Engineer: A phenylalanine sits in a loop just past a short strand at this site on a nucleotidyltransferase family protein.

The target sequence is: MILSQELIHIVNAMANEGIAYAVCGGFAVGLHGYPRMTFDLDLLIQESDVGRFAAAVRPLGFDVVAGTFAFRRGTPQETRFWRVSKHDGPDHLVLDALLVTPVFEKVWQTRQRMEFDGHEVWVVSRDGLAIMKTLSGRAKDLADLKNLGILPGDEEQPEPV

The starting minibinder is: MSELKRKMAEGLGKLLLKEPAIYLILIRGKDITVYMRKNERVQRKIREIAARYGDYNVRFKFR

Predicted structure:
């Protein structure tokens, strides 16, 4: 699977269905000009759009649903994502749709358009990335925040909802 | 991830940190896509690292 082509197909499906989104995670770090190697795709979407999102990406081969997961479940700092996978023989691609919750509202409001590979793509801002990385607490995310000039935090794993 | 794929990823990661021409490396399965400014020396190093550790399809996208 070619990761850039998978992103372009997803972006086109979102545009065709009128589903608002923003690219985040390691891909977005690279788009903001910080050199990055990445293996997966991460998007931010409205929680109310999960059903439409799932239906839009299914024809692209994203049909192995893992469900919804959360960090800090039940607290004001709760973050959630919906996970689906695409399989192509022995290869598979995980697609995480992070859900806009109160902690991500500023991230959502500051999303911006960028060009990628001749396509218009919505992407979280640098400040939005900093907010998301701080909340995730993973060691890789902490290194990204340090390189962006932002303080480190502790690493945590998500729980199923 | 296999030991060989891990070594390949480590090699490309080290190169990414040293070479300002590279800004994005996308890896999934056997496919590697590299976004960079054109630089034949760096492109050769990327192909050599990939070939050392497996049978990868390497693509370049130039800015």
């Amino acid at each position: 699977m070619i990761l850039s082509q998978e992103l372009i197909h997803i972006v086109n499906a979102m545009a065709n269905e009128g589903i608002a989104y923003a690219v985040c995670g390691g891909f977005a770090v690279g788009l903001h000009g910080y050199p990055r190697m990445t293996f997966d795709l991460d998007l931010l979407i409205q929680e109310s759009d999960v059903g439409r999102f799932a239906a839009a990406v299914r024809p692209l081969g994203f049909d192995v649903v893992a469900g919804t997961f959360a960090f800090r479940r039940g607290t004001p700092q709760e973050t959630r994502f919906w996970r689906v996978s695409k399989h192509d023989g022995p290869d598979h691609l995980v697609l995480d749709a992070l859900l806009v919750t109160p902690v991500f509202e500023k991230v959502w409001q500051t999303r911006q358009r960028m060009e990628f590979d001749g396509h218009e793509v919505w992407v979280v801002s640098r400040d939005g990335l900093a907010i998301m990385k701080t909340l995730s607490g993973r060691a890789k995310d902490l290194a990204d925040l340090k390189n962006l000039g932002i303080l480190p935090g502790d690493e945590e794993q998500p729980e199923p909802v | 991830m296999s030991e060989l794929k891990r070594k390949m990823a480590e090699g490309l990661g080290k190169l990414l940190l040293k070479e300002p021409a590279i800004y994005l490396i996308l890896i999934r399965g056997k496919d590697i896509t590299v976004y960079m400014r054109k630089n034949e020396r760096v492109q050769r190093k990327i192909r050599e690292i990939a070939a050392r550790y497996g049978d990868y399809n390497v693509r370049f996208k130039f800015r």

How do they meet?

Analyst: Every structure and outcome here is computed, not measured. The binder's first strand pairs with the backbone of target R36 and T38, while its helix covers target P35, R36, M37 and that phenylalanine, F39. Its other strands reach the target's N-terminus, F116 and D117. Each trial mutates the incumbent, the best design so far.

Engineer: The first trial is L16→Y, in the helix, where leucine rests against target P35, R36 and M37. What happens?

Analyst: It ranks far worse, and the binder cannot be placed reliably. Tyrosine is probably too bulky for that space.

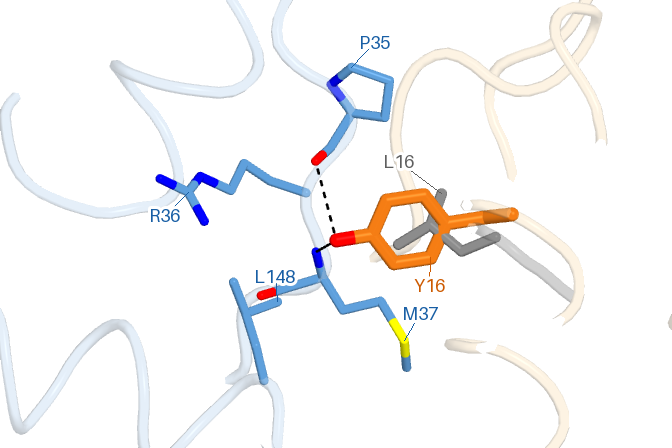
L16→Y near target P35, R36 and M37, with the old side chain gray, the new one orange and target residues blue. The close-ups each come from a single predicted structure, whose polar contacts are dashed; only those that persist from model to model count as bonds in the text.

Engineer: What about G13→A + Y23→L + K30→P? The helix glycine grazes target M37, the strand tyrosine has a backbone hydrogen bond to target R36, and the loop lysine has no lasting contact.

Analyst: This ranks better and becomes the incumbent. The new contacts are all light: alanine with target M37, leucine with target Y34, P35 and R36, and proline with target D91. They don't explain the gain. Alanine may steady the helix and proline the loop, but no single mutation can be credited.

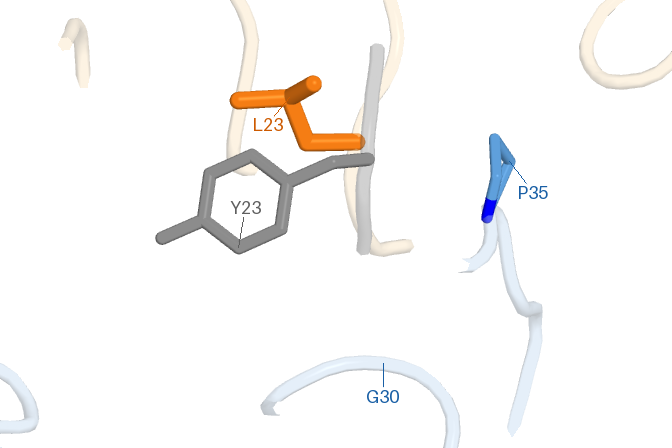
Y23→L beside target G30 and P35.

Engineer: Next is L24→M + R59→Y. The leucine, on the first strand, touches target R36, and the arginine, on the third, touches target I2.

Analyst: The pair ranks better and is carried forward. Methionine now lies against target F27 and G30, while tyrosine stays on target I2. Binder R28 also shifts, trading a salt bridge with target D40 for one with E6. Flexible methionine may reach the target helix more easily, though its effect isn't isolated.

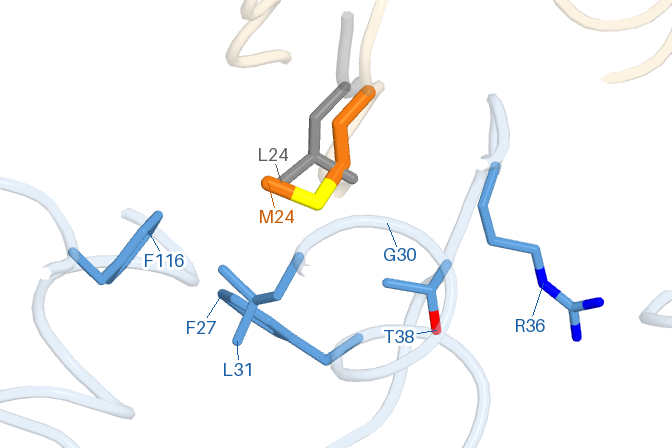
L24→M among target F27, G30, L31 and R36.

Engineer: And M1→S + A9→W + I25→V? Binder M1 and helix residue A9 both touch target F39. Binder I25 lies on target M37, its backbone bonded to target R36 and T38.

Analyst: That ranks worse. Serine loses the contact, tryptophan meets target M37 and F39, and valine keeps the strand's contacts. Binder R28 loses its bridge to target E6. The larger ring may not repay the losses elsewhere.

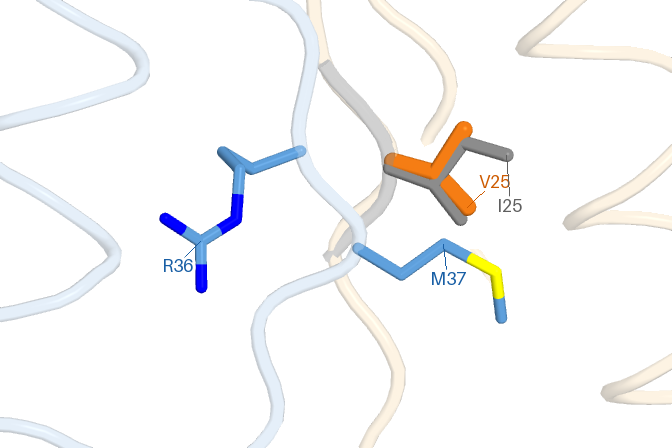
I25→V next to target R36 and M37.

Engineer: L16→Y comes up on this incumbent too, where the leucine contacts target P35 and R36. How does it fare?

Analyst: Again it ranks far worse, with no dependable binding arrangement. The same result in two backgrounds suggests that this helix position has little room for a large ring with a polar tip.

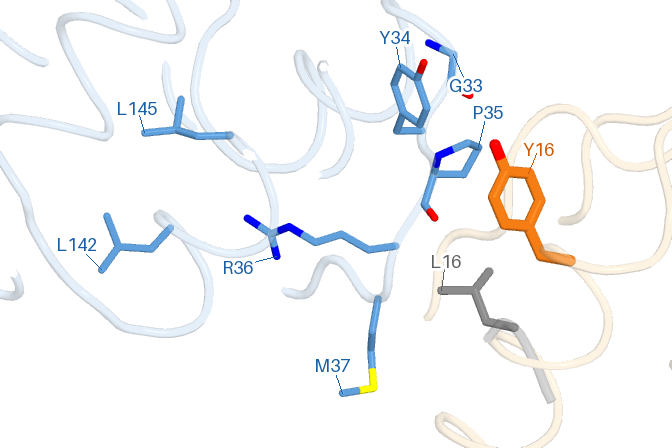
L16→Y with target Y34, P35, R36 and M37.

Engineer: What does K61→H do? The lysine, on the third strand, forms a salt bridge with target D117.

Analyst: The design ranks worse. Histidine only brushes target D117. Being shorter and mostly neutral, it probably cannot replace the charge pair.

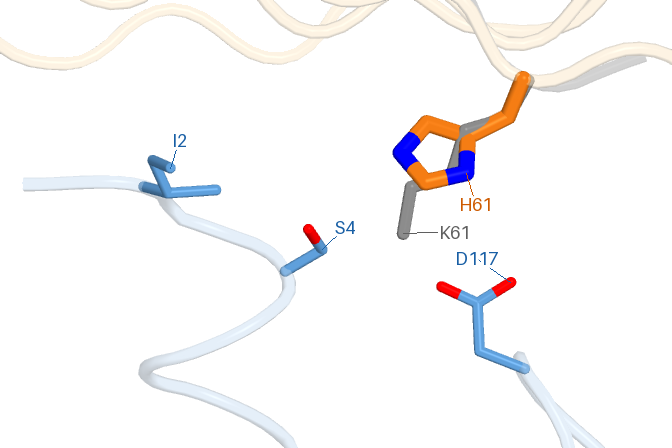
K61→H near target I2, S4 and D117.

Engineer: Then M24→T + R63→D. The methionine sits against target F27 and G30, and the terminal arginine has its own salt bridge to target D117.

Analyst: Together they rank far worse, leaving the binder's position uncertain. Threonine may fall short of the target helix, and aspartate may repel target D117. Either could be responsible.

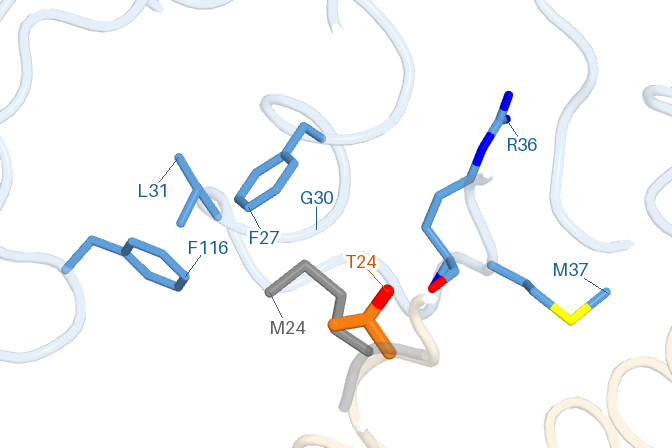
M24→T laid onto the incumbent's pose, near target F27, G30 and L31.

Engineer: How about R28→E, at the end of the first strand? The arginine touches target I2, L3 and L93, pairs with target E6, and lies near the like charge of target K86.

Analyst: It ranks far worse, and no trustworthy complex emerges. A negative charge near target E6 and D91 is a plausible cause, despite the neighbouring lysine.

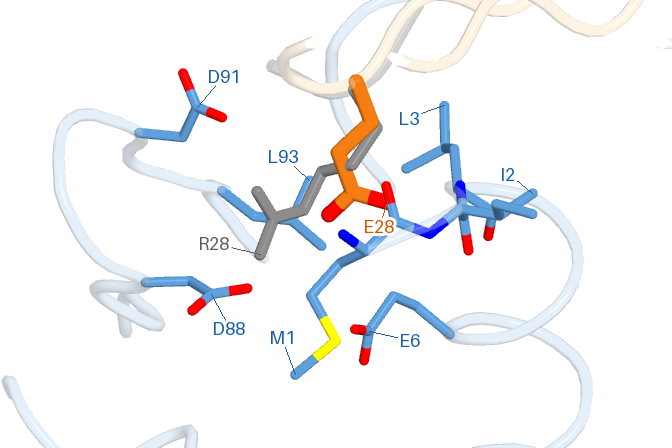
R28→E among target L3, E6, D91 and L93.

Engineer: Now A13→L + I22→L + R63→W. The helix alanine skims target M37, the loop isoleucine skims target P35, and the arginine pairs with target D117.

Analyst: This set ranks far worse. Binder L13 settles against target M37 and W63 against target F116, but binder L22 has no stable contact. The salt bridges from binder R63 and R28 both disappear, which may outweigh the added hydrophobic contact.

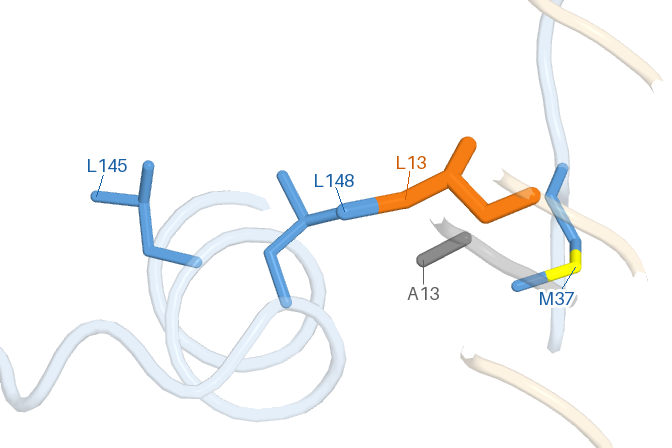
A13→L facing target M37, L145 and L148.

Engineer: What of G29→K? This glycine, in the loop after the first strand, only just reaches target D91.

Analyst: The variant ranks far worse. Lysine gains a backbone hydrogen bond to target M1, and binder K5 meets target F39, while binder R28 leaves target I2. Those contacts hardly explain such a drop. The turn may need a backbone shape that glycine adopts more easily.

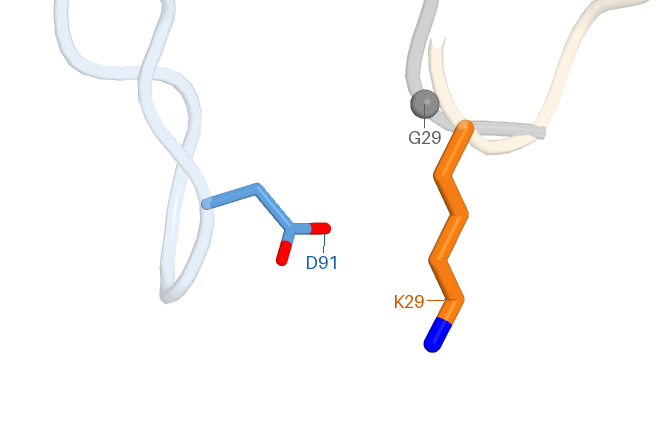
G29→K beside target D91.

Engineer: And I27→T + R28→Q? The strand isoleucine contacts target M37 and F39 and bonds to the backbone of target T38. The arginine still touches target I2, L3 and L93 and pairs with E6.

Analyst: They rank worse. Threonine keeps the same partners. Glutamine lacks the salt bridge, but touches target M1 and L93 and bonds to the backbone of target H92. A polar threonine may suit its greasy neighbours poorly, though the two effects can't be separated.

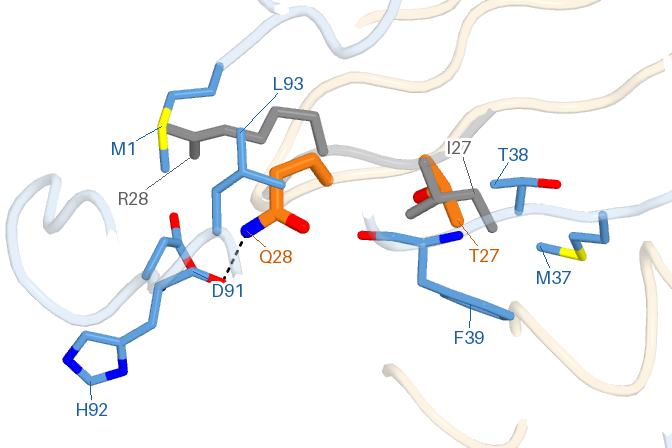
I27→T + R28→Q with target M37, F39, H92 and L93.

Engineer: Next, L26→F. This first-strand leucine nestles against target L3, S4 and F27.

Analyst: It ranks far worse, without a convincing placement on the target. Both side chains are hydrophobic, so the likely problem is the ring's size and shape.

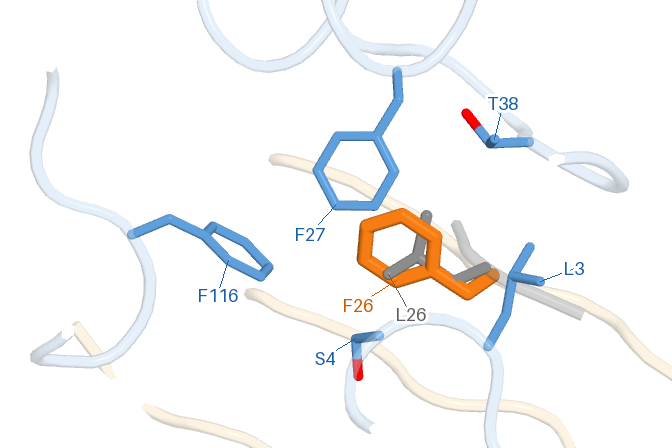
L26→F among target L3, S4 and F27.

Engineer: What about L23→Y + L26→M? Binder L23 lightly touches target Y34, P35 and R36, and binder L26 has the neighbours just described.

Analyst: This also ranks far worse, and the complex is unresolved. Tyrosine at 23 is compatible with a placed binder in the starting design, so suspicion falls on methionine, which lacks leucine's branched shape. The trial doesn't isolate it, however.

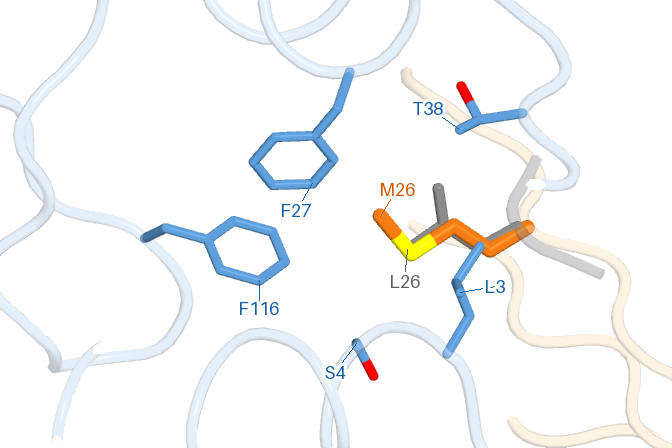
L26→M near target L3, S4, F27 and T38.

Engineer: Then R28→A. The arginine again has target I2, L3 and L93 around it, a salt bridge to target E6, and target K86 nearby.

Analyst: Alanine ranks better, giving a new incumbent. It tucks against target M1 and L3, and binder D31 regains both packing and a hydrogen bond with target M1. So the salt bridge is dispensable. A small neutral residue may let the target's N-terminus settle while avoiding repulsion from either charge. That would fit glutamate's result, and glutamine is both larger and tested only alongside another mutation.

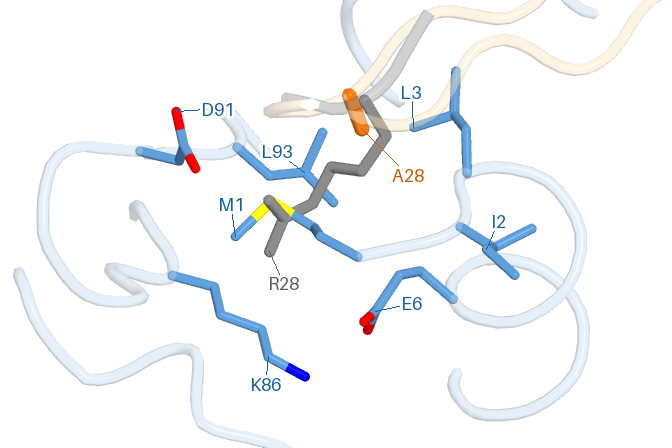
R28→A with target M1, L3, E6 and K86.

Engineer: How does I22→F + I25→E + D31→M do? Binder I22 grazes target P35, and binder I25 pairs with the target strand while covering target M37. The aspartate, on the second strand, touches target M1 and I2 and bonds to the former's backbone.

Analyst: It ranks far worse, with no credible docking. Glutamate would put a charge against target M37, and methionine cannot keep aspartate's hydrogen bond. Any of the three mutations could contribute.

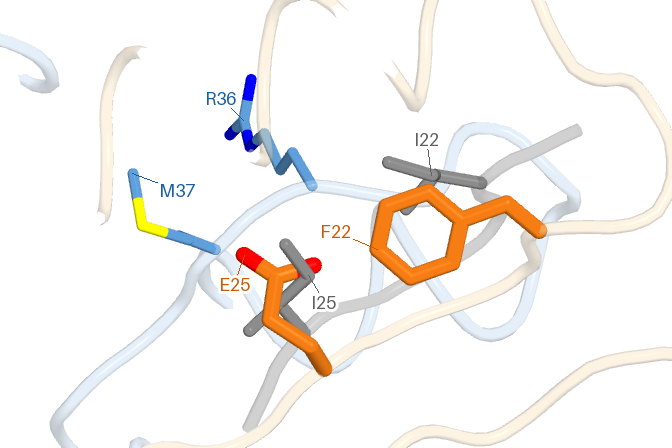
I22→F + I25→E beside target R36 and M37.

Engineer: And M24→Y + L26→V + P30→H? The methionine contacts target F27 and G30, the leucine contacts target L3, S4 and F27, and the proline brushes target D91.

Analyst: The combination ranks far worse, and where the binder sits is unclear. Tyrosine may crowd one side of target F27 while valine underfills the other, and losing proline may loosen the loop.

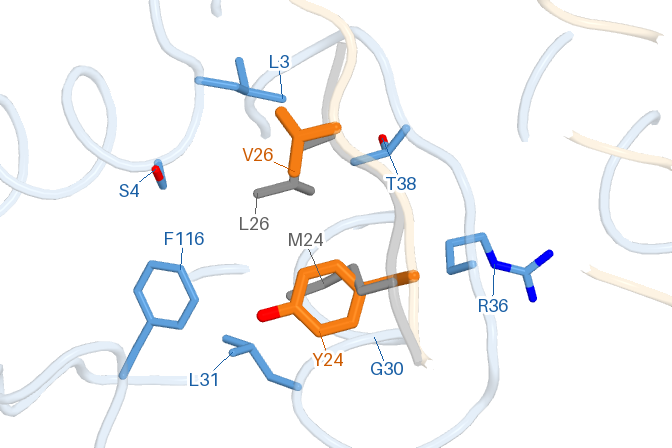
M24→Y + L26→V laid onto the incumbent's pose, near target L3, S4, G30 and L31.

Engineer: What about L12→I + L17→Q, both in the helix? Binder L12 makes faint contact with target M37, and binder L17 has no consistent partner on the target.

Analyst: It ranks about the same, so the incumbent stays. Isoleucine sits more fully on target M37, and glutamine remains out of contact. A conservative swap and a change away from the interface seem to be tolerated together.

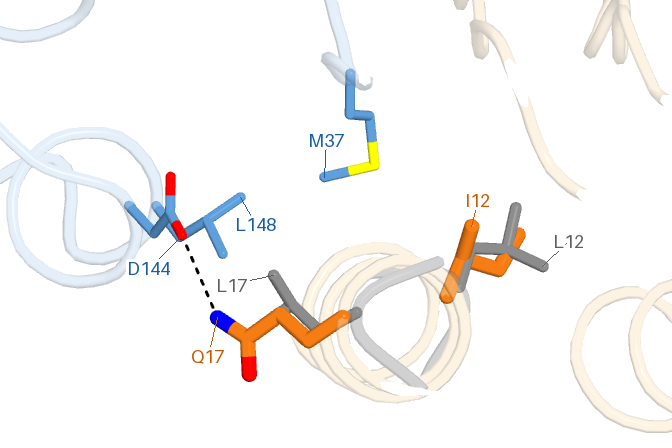
L12→I + L17→Q with target M37, D144 and L148.

Engineer: Which design is best overall?

Analyst: The one carrying G13→A + Y23→L + L24→M + R28→A + K30→P + R59→Y. It ranks far better than the start, and its interface is predicted with confidence.

Its sequence is: MSELKRKMAEGLAKLLLKEPAILMILIAGPDITVYMRKNERVQRKIREIAARYGDYNVYFKFR

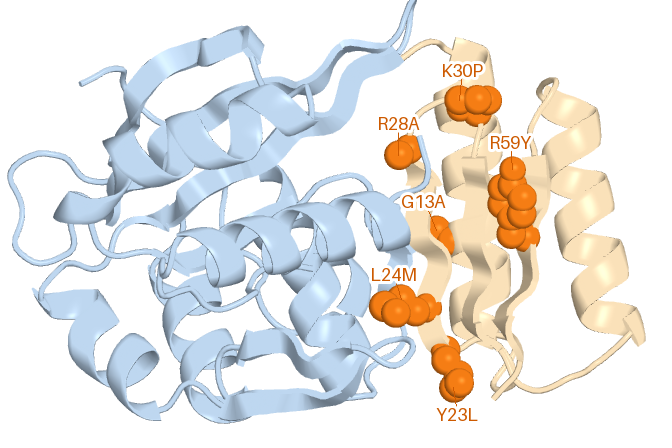
The final complex, with the target pale blue, the binder pale orange and side chains that differ from the start as orange spheres.

Engineer: So what does this target want from a binder?

Analyst: The predictions favor a strand whose backbone pairs with target R36 and T38, with hydrophobic binder I25 and I27 covering target M37 and F39. On the strand's other face, they favor flexible M24 against target F27 and G30, and leucine at 26 against target L3, S4 and F27. Small, neutral A28 and hydrogen-bonding D31 suit the target's N-terminus.

Around that core, binder L16 covers target P35 and R36, binder M1 and A9 meet target F39, and binder Y59 rests on target I2. Binder Y35 contacts target F116 and hydrogen-bonds to D117. Lysine is preferred to histidine at binder position 61, although its salt bridge is not among the final contacts.

The predictions argue against aromatic rings at binder positions 16 and 26, glutamate at 28, and lysine in place of glycine at 29. Less certainly, since those mutations come in groups, they also disfavor polar side chains at 24, 25 and 27.